Scientist: What surface does this 94-residue minibinder cover on its target, an MPN domain-containing protein from Monodopsidaceae?

Target: MVELQALPTLKILLHTAKYPHAEVCGLLLGPVNDVPIIDDAVPLFHHITVGPLMETAFLMVEQYANSEGKRLAGFYHAAAQANGPETHPFMVTLVGKELASHRPDAILLRVKNEALSSRAAVPFEVLPLPGVEGAPKVEPVTVSPRGIQAFDQVSGNGKFAACRSLVDMDEHFDDARRDFRNRHIGDYL

Starting binder: DFRLIRAFKELLLWLIKVHVRRNGSAEESREMVEKIQLNIEYLEDVFEGDEEARALIDELREEVKREFLDELEEQGDEEAAEEVAEAFDELERR

Here is the predicted structure of the unmutated complex.
Amino acid sequence: MVELQALPTLKILLHTAKYPHAEVCGLLLGPVNDVPIIDDAVPLFHHITVGPLMETAFLMVEQYANSEGKRLAGFYHAAAQANGPETHPFMVTLVGKELASHRPDAILLRVKNEALSSRAAVPFEVLPLPGVEGAPKVEPVTVSPRGIQAFDQVSGNGKFAACRSLVDMDEHFDDARRDFRNRHIGDYL
Amino acid sequence: DFRLIRAFKELLLWLIKVHVRRNGSAEESREMVEKIQLNIEYLEDVFEGDEEARALIDELREEVKREFLDELEEQGDEEAAEEVAEAFDELERR
């Protein structure tokens, strides 16, 4: 059973909302012990990335996780929400393969775009990393209602300030004053 | 662990080469100096209080400055080279 806490839930949903016409991805953090808890997320990309940028981003997230007493636990991915057929998830191939080479026990958290509008379904599912042998273990994910409620509050009625204020690593590299750690997002909880 | 400092150096050097080869303007080159400085400030914050890391970051700053100017001079872009040199001098005066 994977527990996705309120803070990562909010960050992931804001990231997908900020870039609805692009696929997005990021890294998931959890406690250093082996409990299946996700307690933070670090938004990474909304563009197809290159090797030097991806390597630097992983090291930056590792530094952040270590400073917080946490570990890399997985990554998340959302396909573009725009109309049209789903495209091949290049981010899953690139980022997931890199993560699996260092953390073969890491998880993939897929954002279920089809469930976002229904509100009756959990909008996430846990998948095995690409290239890991064996049948995928379908594990239920427990999502904090508090994170989803916070997202609904800050994204409702045409209010986009929280969404615009979310920073991913693409943005941080363009302007390092923009803090990829997004410590301000917790204030919306 | 100083792997992050090395990765940043390689990233910044790569960004400089791309910028110069795309014939970035003198104003865009000055903007690149400011981006470089902001990235270095991030590293300084991460490694606050670490004297060995600070020395490595200082070396990174000098190497990035030298490489940027060398690339611009090799390209023959005197206007951008003057703007970059002036921008670095302004930062060093703070």

Colleague: Its first two helices lie across target V50 to Q63, a largely nonpolar stretch, and H172 to R181, where charges surround F173. Every structure and binding effect here is computed, not measured.

Scientist: What about binder mutations F8→Y + L11→V + Y42→H? F8 touches target T56, M60 and F173; L11 touches P52, L53, T56 and F173; Y42 touches M60, H172 and F180.

Colleague: Predicted affinity falls sharply. The mutant has no reliable pose, so the contacts offer no explanation.

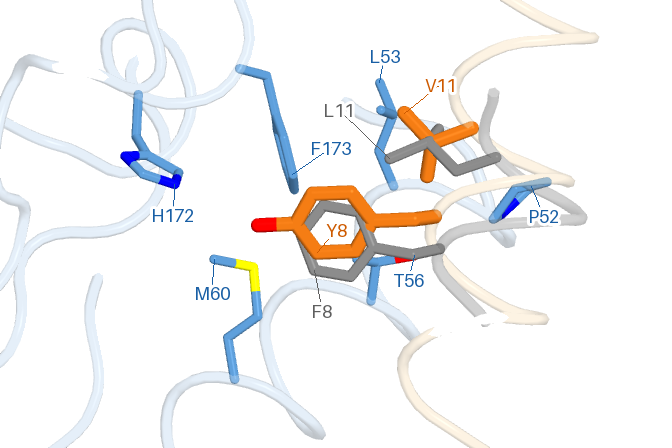
Binder L11→V + F8→Y near target T56, M60 and F173, with old side chains gray, new ones orange and target residues blue. The close-ups each come from a single predicted structure, whose polar contacts are dashed; the text goes by what most predictions agree on, which may be fewer bonds.

Scientist: And L11→F + L38→R? L38 rests against target R177.

Colleague: That is expected to hurt. Placement is uncertain, though arginine might repel R177.

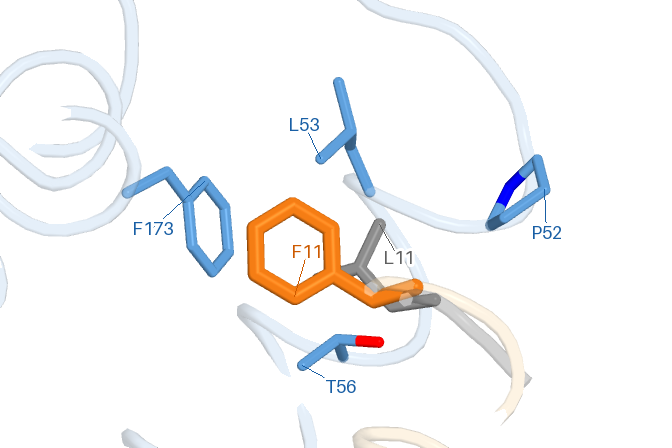
L11→F near target P52, L53, T56 and F173.

Scientist: F8→A + L11→M + W14→Y? W14 touches target V50.

Colleague: Predicted binding is much stronger, making this the parent sequence. A8 only grazes T56, M11 meets L53, T56 and F173, and Y14 reaches V50, P52 and L53. Binder N39 gains a hydrogen bond to F173's backbone. Less bulk may let the helices settle, but no mutation can be credited alone.

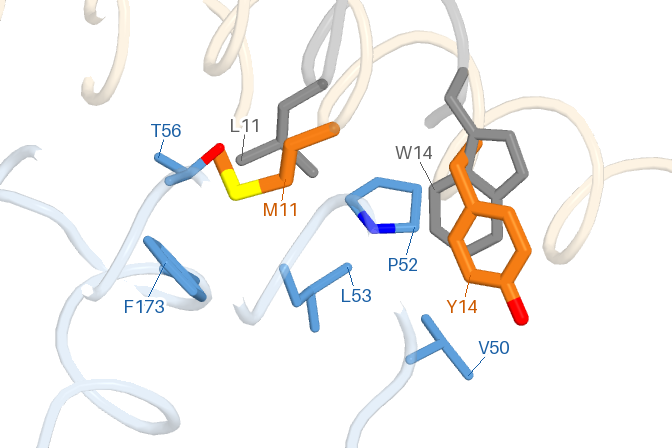
L11→M + W14→Y near target V50, L53 and F173.

Scientist: Y42→E, replacing the ring against target M60, H172 and F180?

Colleague: Predicted affinity rises, and E42 is carried forward. It hydrogen-bonds to H172 and forms a salt bridge with R181, which probably suits this polar edge better, although binder Y14 loses P52.

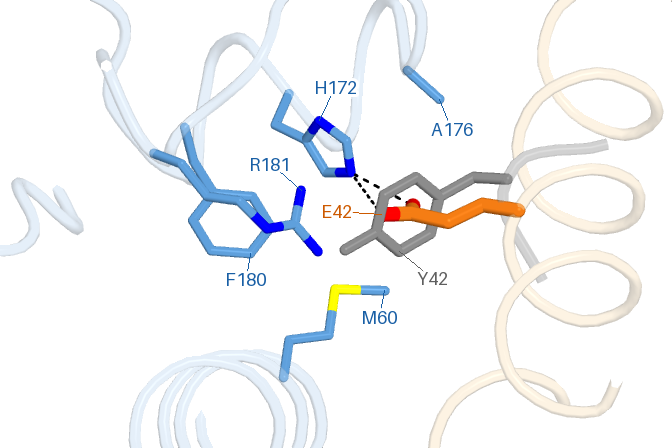
Y42→E near target H172 and R181.

Scientist: A7→Q + M11→N? A7 touches target E55 and T56, with a backbone hydrogen bond to T56. M11 now contacts P52, L53, T56 and F173.

Colleague: The pair is predicted to be strongly deleterious. The pose changes, with Q7 meeting L53 and F173 and hydrogen-bonding to D174. N11 keeps its neighbors and hydrogen-bonds to T56, but that may not repay burying an amide.

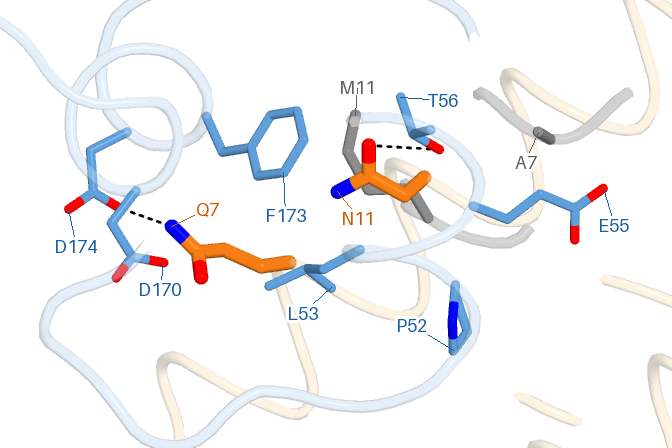
M11→N + A7→Q near target L53, T56, F173 and D174.

Scientist: K35→S? The lysine forms a salt bridge with target D174.

Colleague: Predicted binding is far weaker. Serine merely brushes F173 and D174, while binder M11 loses P52 and N39 loses its hydrogen bond. The charge pair probably steadies this region.

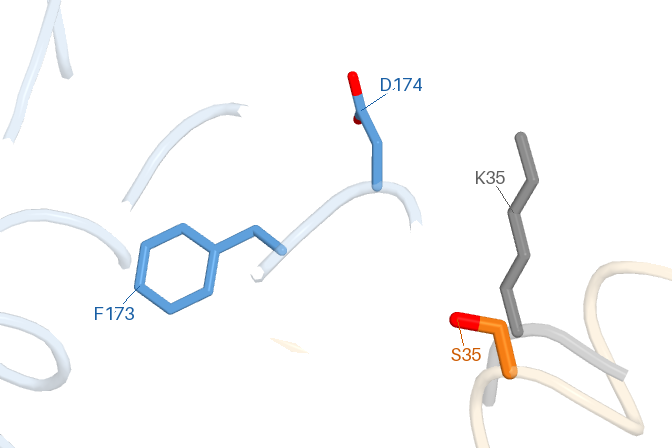
K35→S near target F173 and D174.

Scientist: M11→F + L38→A + E42→I, at the nonpolar patch, target R177 and the H172/R181 pair respectively?

Colleague: This is expected to hurt badly. No dependable pose emerges, though isoleucine cannot make E42's polar bonds.

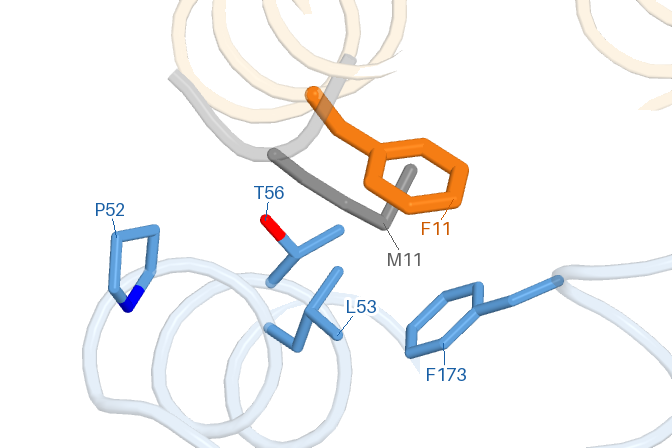
M11→F near target P52, L53, T56 and F173.

Scientist: E10→R + L38→V? E10 grazes target P52, and L38 still leans on R177.

Colleague: Predicted affinity drops steeply. R10 forms a salt bridge with E55 and V38 meets A176 and R177, but M11's P52 contact and N39's hydrogen bond disappear. The new contacts may come at the cost of the overall fit.

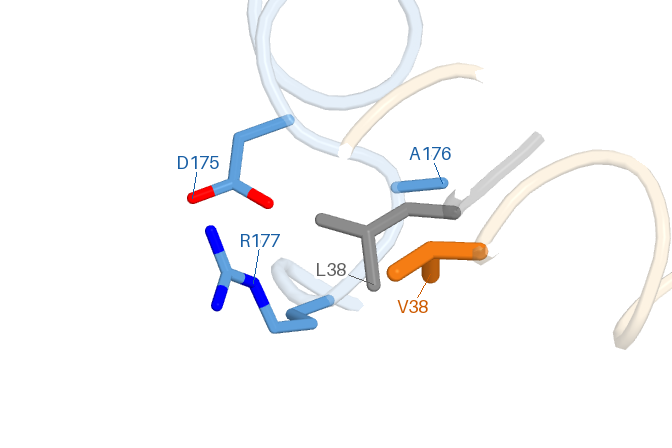
L38→V near target D175, A176 and R177.

Scientist: M11→G, removing the side chain among target P52, L53, T56 and F173?

Colleague: It is predicted to be very harmful, and the binder cannot be placed reliably. Glycine presumably leaves a cavity and loosens the helix.

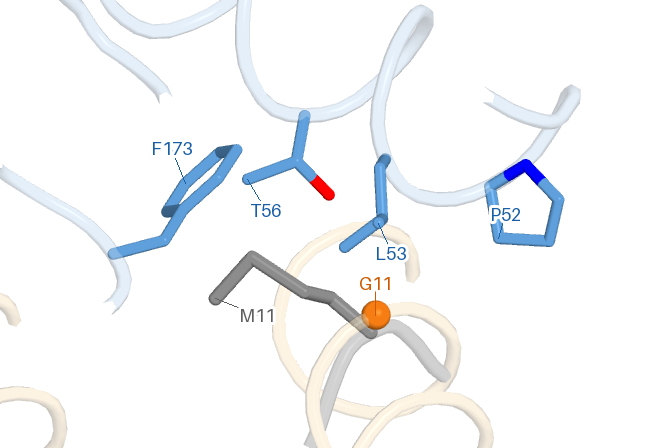
M11→G near target P52, L53, T56 and F173.

Scientist: L15→K + N39→F? L15 skims target L53, and N39 hydrogen-bonds to F173's backbone.

Colleague: The pair is predicted to be beneficial and joins the parent sequence. F39 nestles against M60 and F173, and binder E10 settles against P52. K15 takes over the D174 salt bridge, while binder K35 shifts to D175, near the like-charged R177. Added nonpolar contact with the bridge preserved may explain the gain.

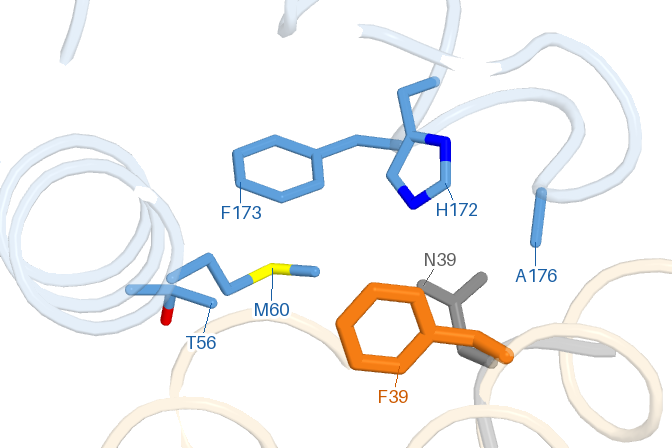
N39→F near target M60, H172 and F173.

Scientist: L4→Q + E10→V? L4 lies against target L59 and M60, and E10 against P52.

Colleague: Predicted binding is much weaker. Both keep their partners, so the contacts don't explain it, though glutamine may suit those greasy neighbors poorly.

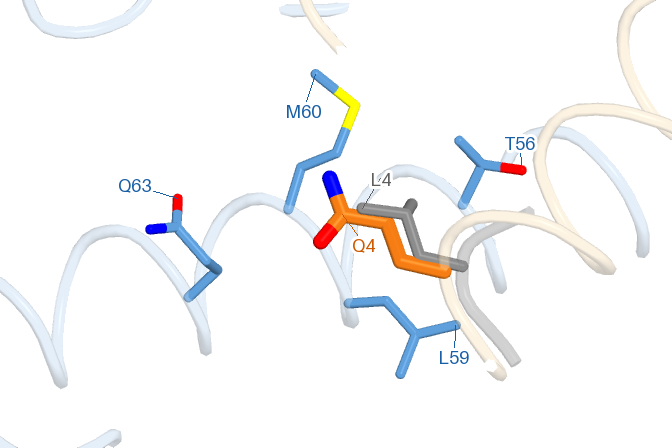
L4→Q near target L59, M60 and Q63.

Scientist: E51→P, in the binder's third helix, with no steady target contact?

Colleague: It is predicted to be neutral, and E51 stays. Proline makes no lasting contact either, probably explaining the tolerance.

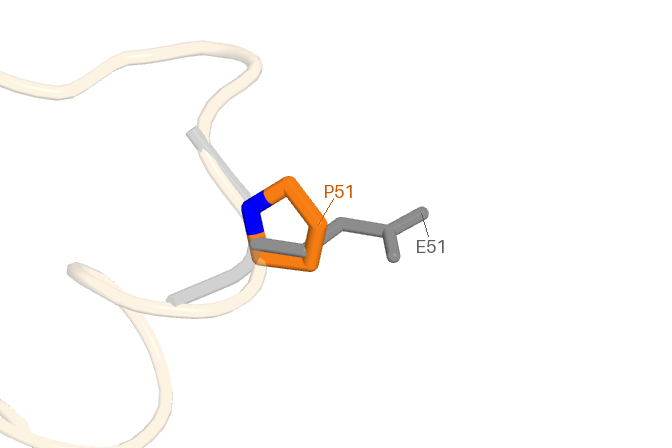
E51→P, with no target residue close enough to draw.

Scientist: M11→F by itself, where methionine meets target P52, L53, T56 and F173?

Colleague: Predicted affinity falls. The ring keeps the others but loses T56, while binder E10 leaves P52 and K35 leaves D175. Rigid phenylalanine probably fits less well than flexible methionine.

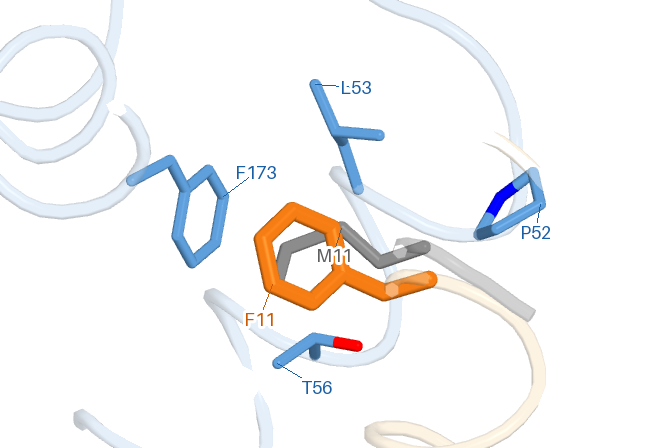
M11→F near target P52, L53, T56 and F173.

Scientist: A8→L + F39→V? A8 grazes target T56, and F39 contacts M60 and F173.

Colleague: Together they are predicted to be harmful. L8 only brushes T56 and M60, V39 just skims A176, and binder L4 loses M60. Valine may be too short to replace the ring, though either mutation could be responsible.

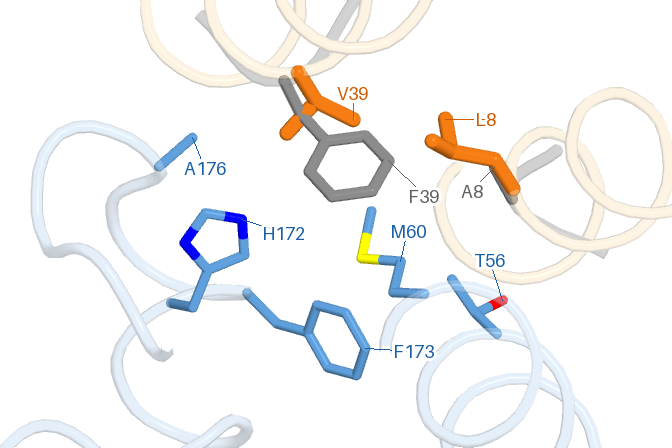
F39→V + A8→L near target T56, M60, F173 and A176.

Scientist: A7→N, where alanine sits against target E55 and T56?

Colleague: Predicted affinity is essentially unchanged, so A7 remains. N7 keeps E55 and the backbone hydrogen bond to T56, while binder L4 picks up T56. That bond needs no particular side chain, which may explain the result.

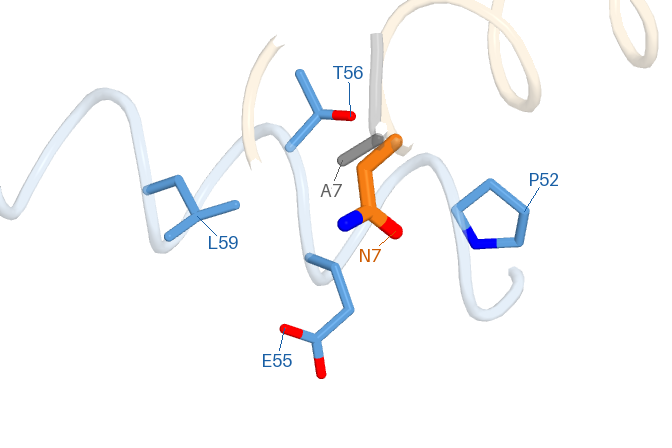
A7→N near target E55 and T56.

Scientist: L4→W + M11→N, changing the residues over target L59/M60 and the L53/F173 patch?

Colleague: That is expected to hurt greatly. W4 retains only L59 and N11 only L53, and binder A7 loses its hydrogen bond. Binder E31 gains a salt bridge with R177, apparently too little to offset the lost nonpolar contact.

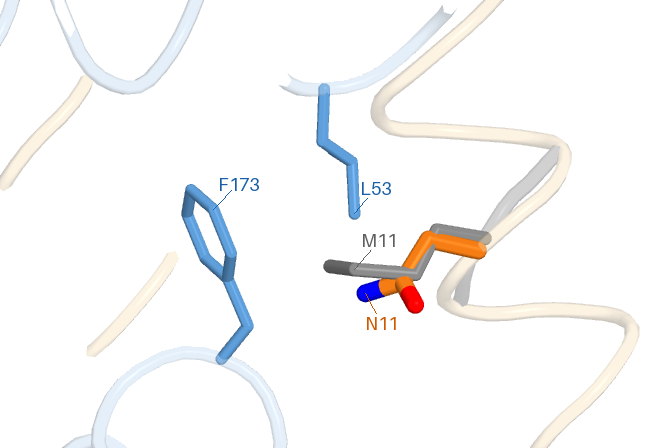
M11→N near target L53 and F173, with the old binder superimposed on the new pose.

Scientist: F39→L, replacing the ring against target M60 and F173?

Colleague: It is predicted to be harmless but no improvement, so F39 stays. Leucine keeps F173 and trades M60 for A176, suggesting that aromaticity is dispensable.

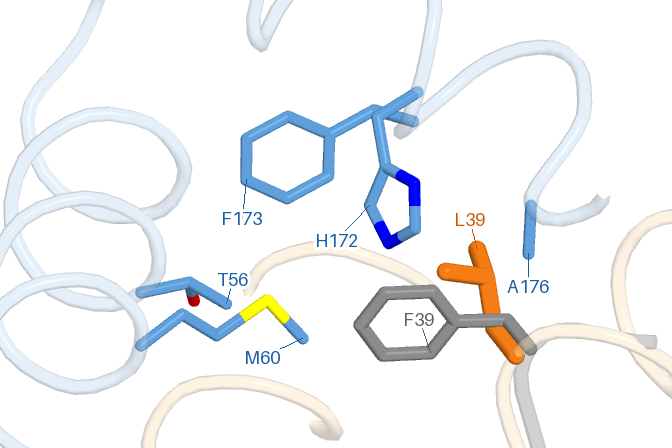
F39→L near target M60, F173 and A176.

Scientist: Which design is best overall?

Colleague: The one carrying F8→A + L11→M + W14→Y + L15→K + N39→F + Y42→E. Its predicted binding is far stronger than the starting binder's, and its interface is confidently modelled.

Final binder: DFRLIRAAKEMLLYKIKVHVRRNGSAEESREMVEKIQLFIEELEDVFEGDEEARALIDELREEVKREFLDELEEQGDEEAAEEVAEAFDELERR

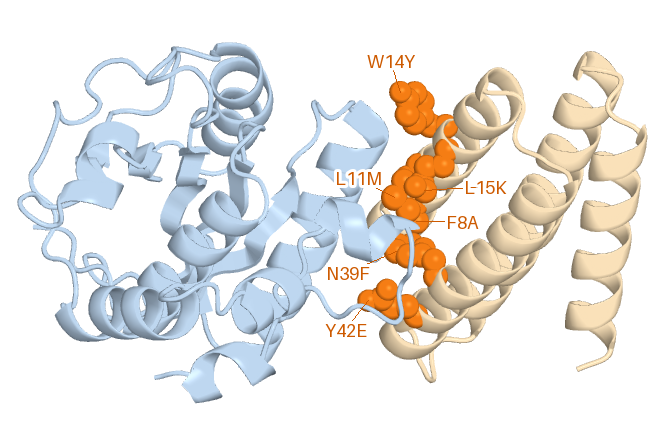
The whole final complex, with the target pale blue, the binder pale orange and side chains that differ from the start as orange spheres.

Scientist: So what does this target want?

Colleague: The predictions favor a nonpolar center with matched charges around it. Binder position 11 does best with methionine among target P52, L53, T56 and F173, and position 39 with phenylalanine or leucine against F173. At the edges, they favor binder E42 for target H172 and R181, and a lysine for D174, from position 35 or 15. Binder L4 over L59 and M60, a small A8, Y14 over V50 and L53, and L38 against R177 are worth keeping, though none is tested alone. Positions 7 and 51 show some tolerance.

They argue against glycine or phenylalanine at 11, probably asparagine there too, and against leaving D174 without a partner. A new salt bridge is not enough when the central contacts loosen.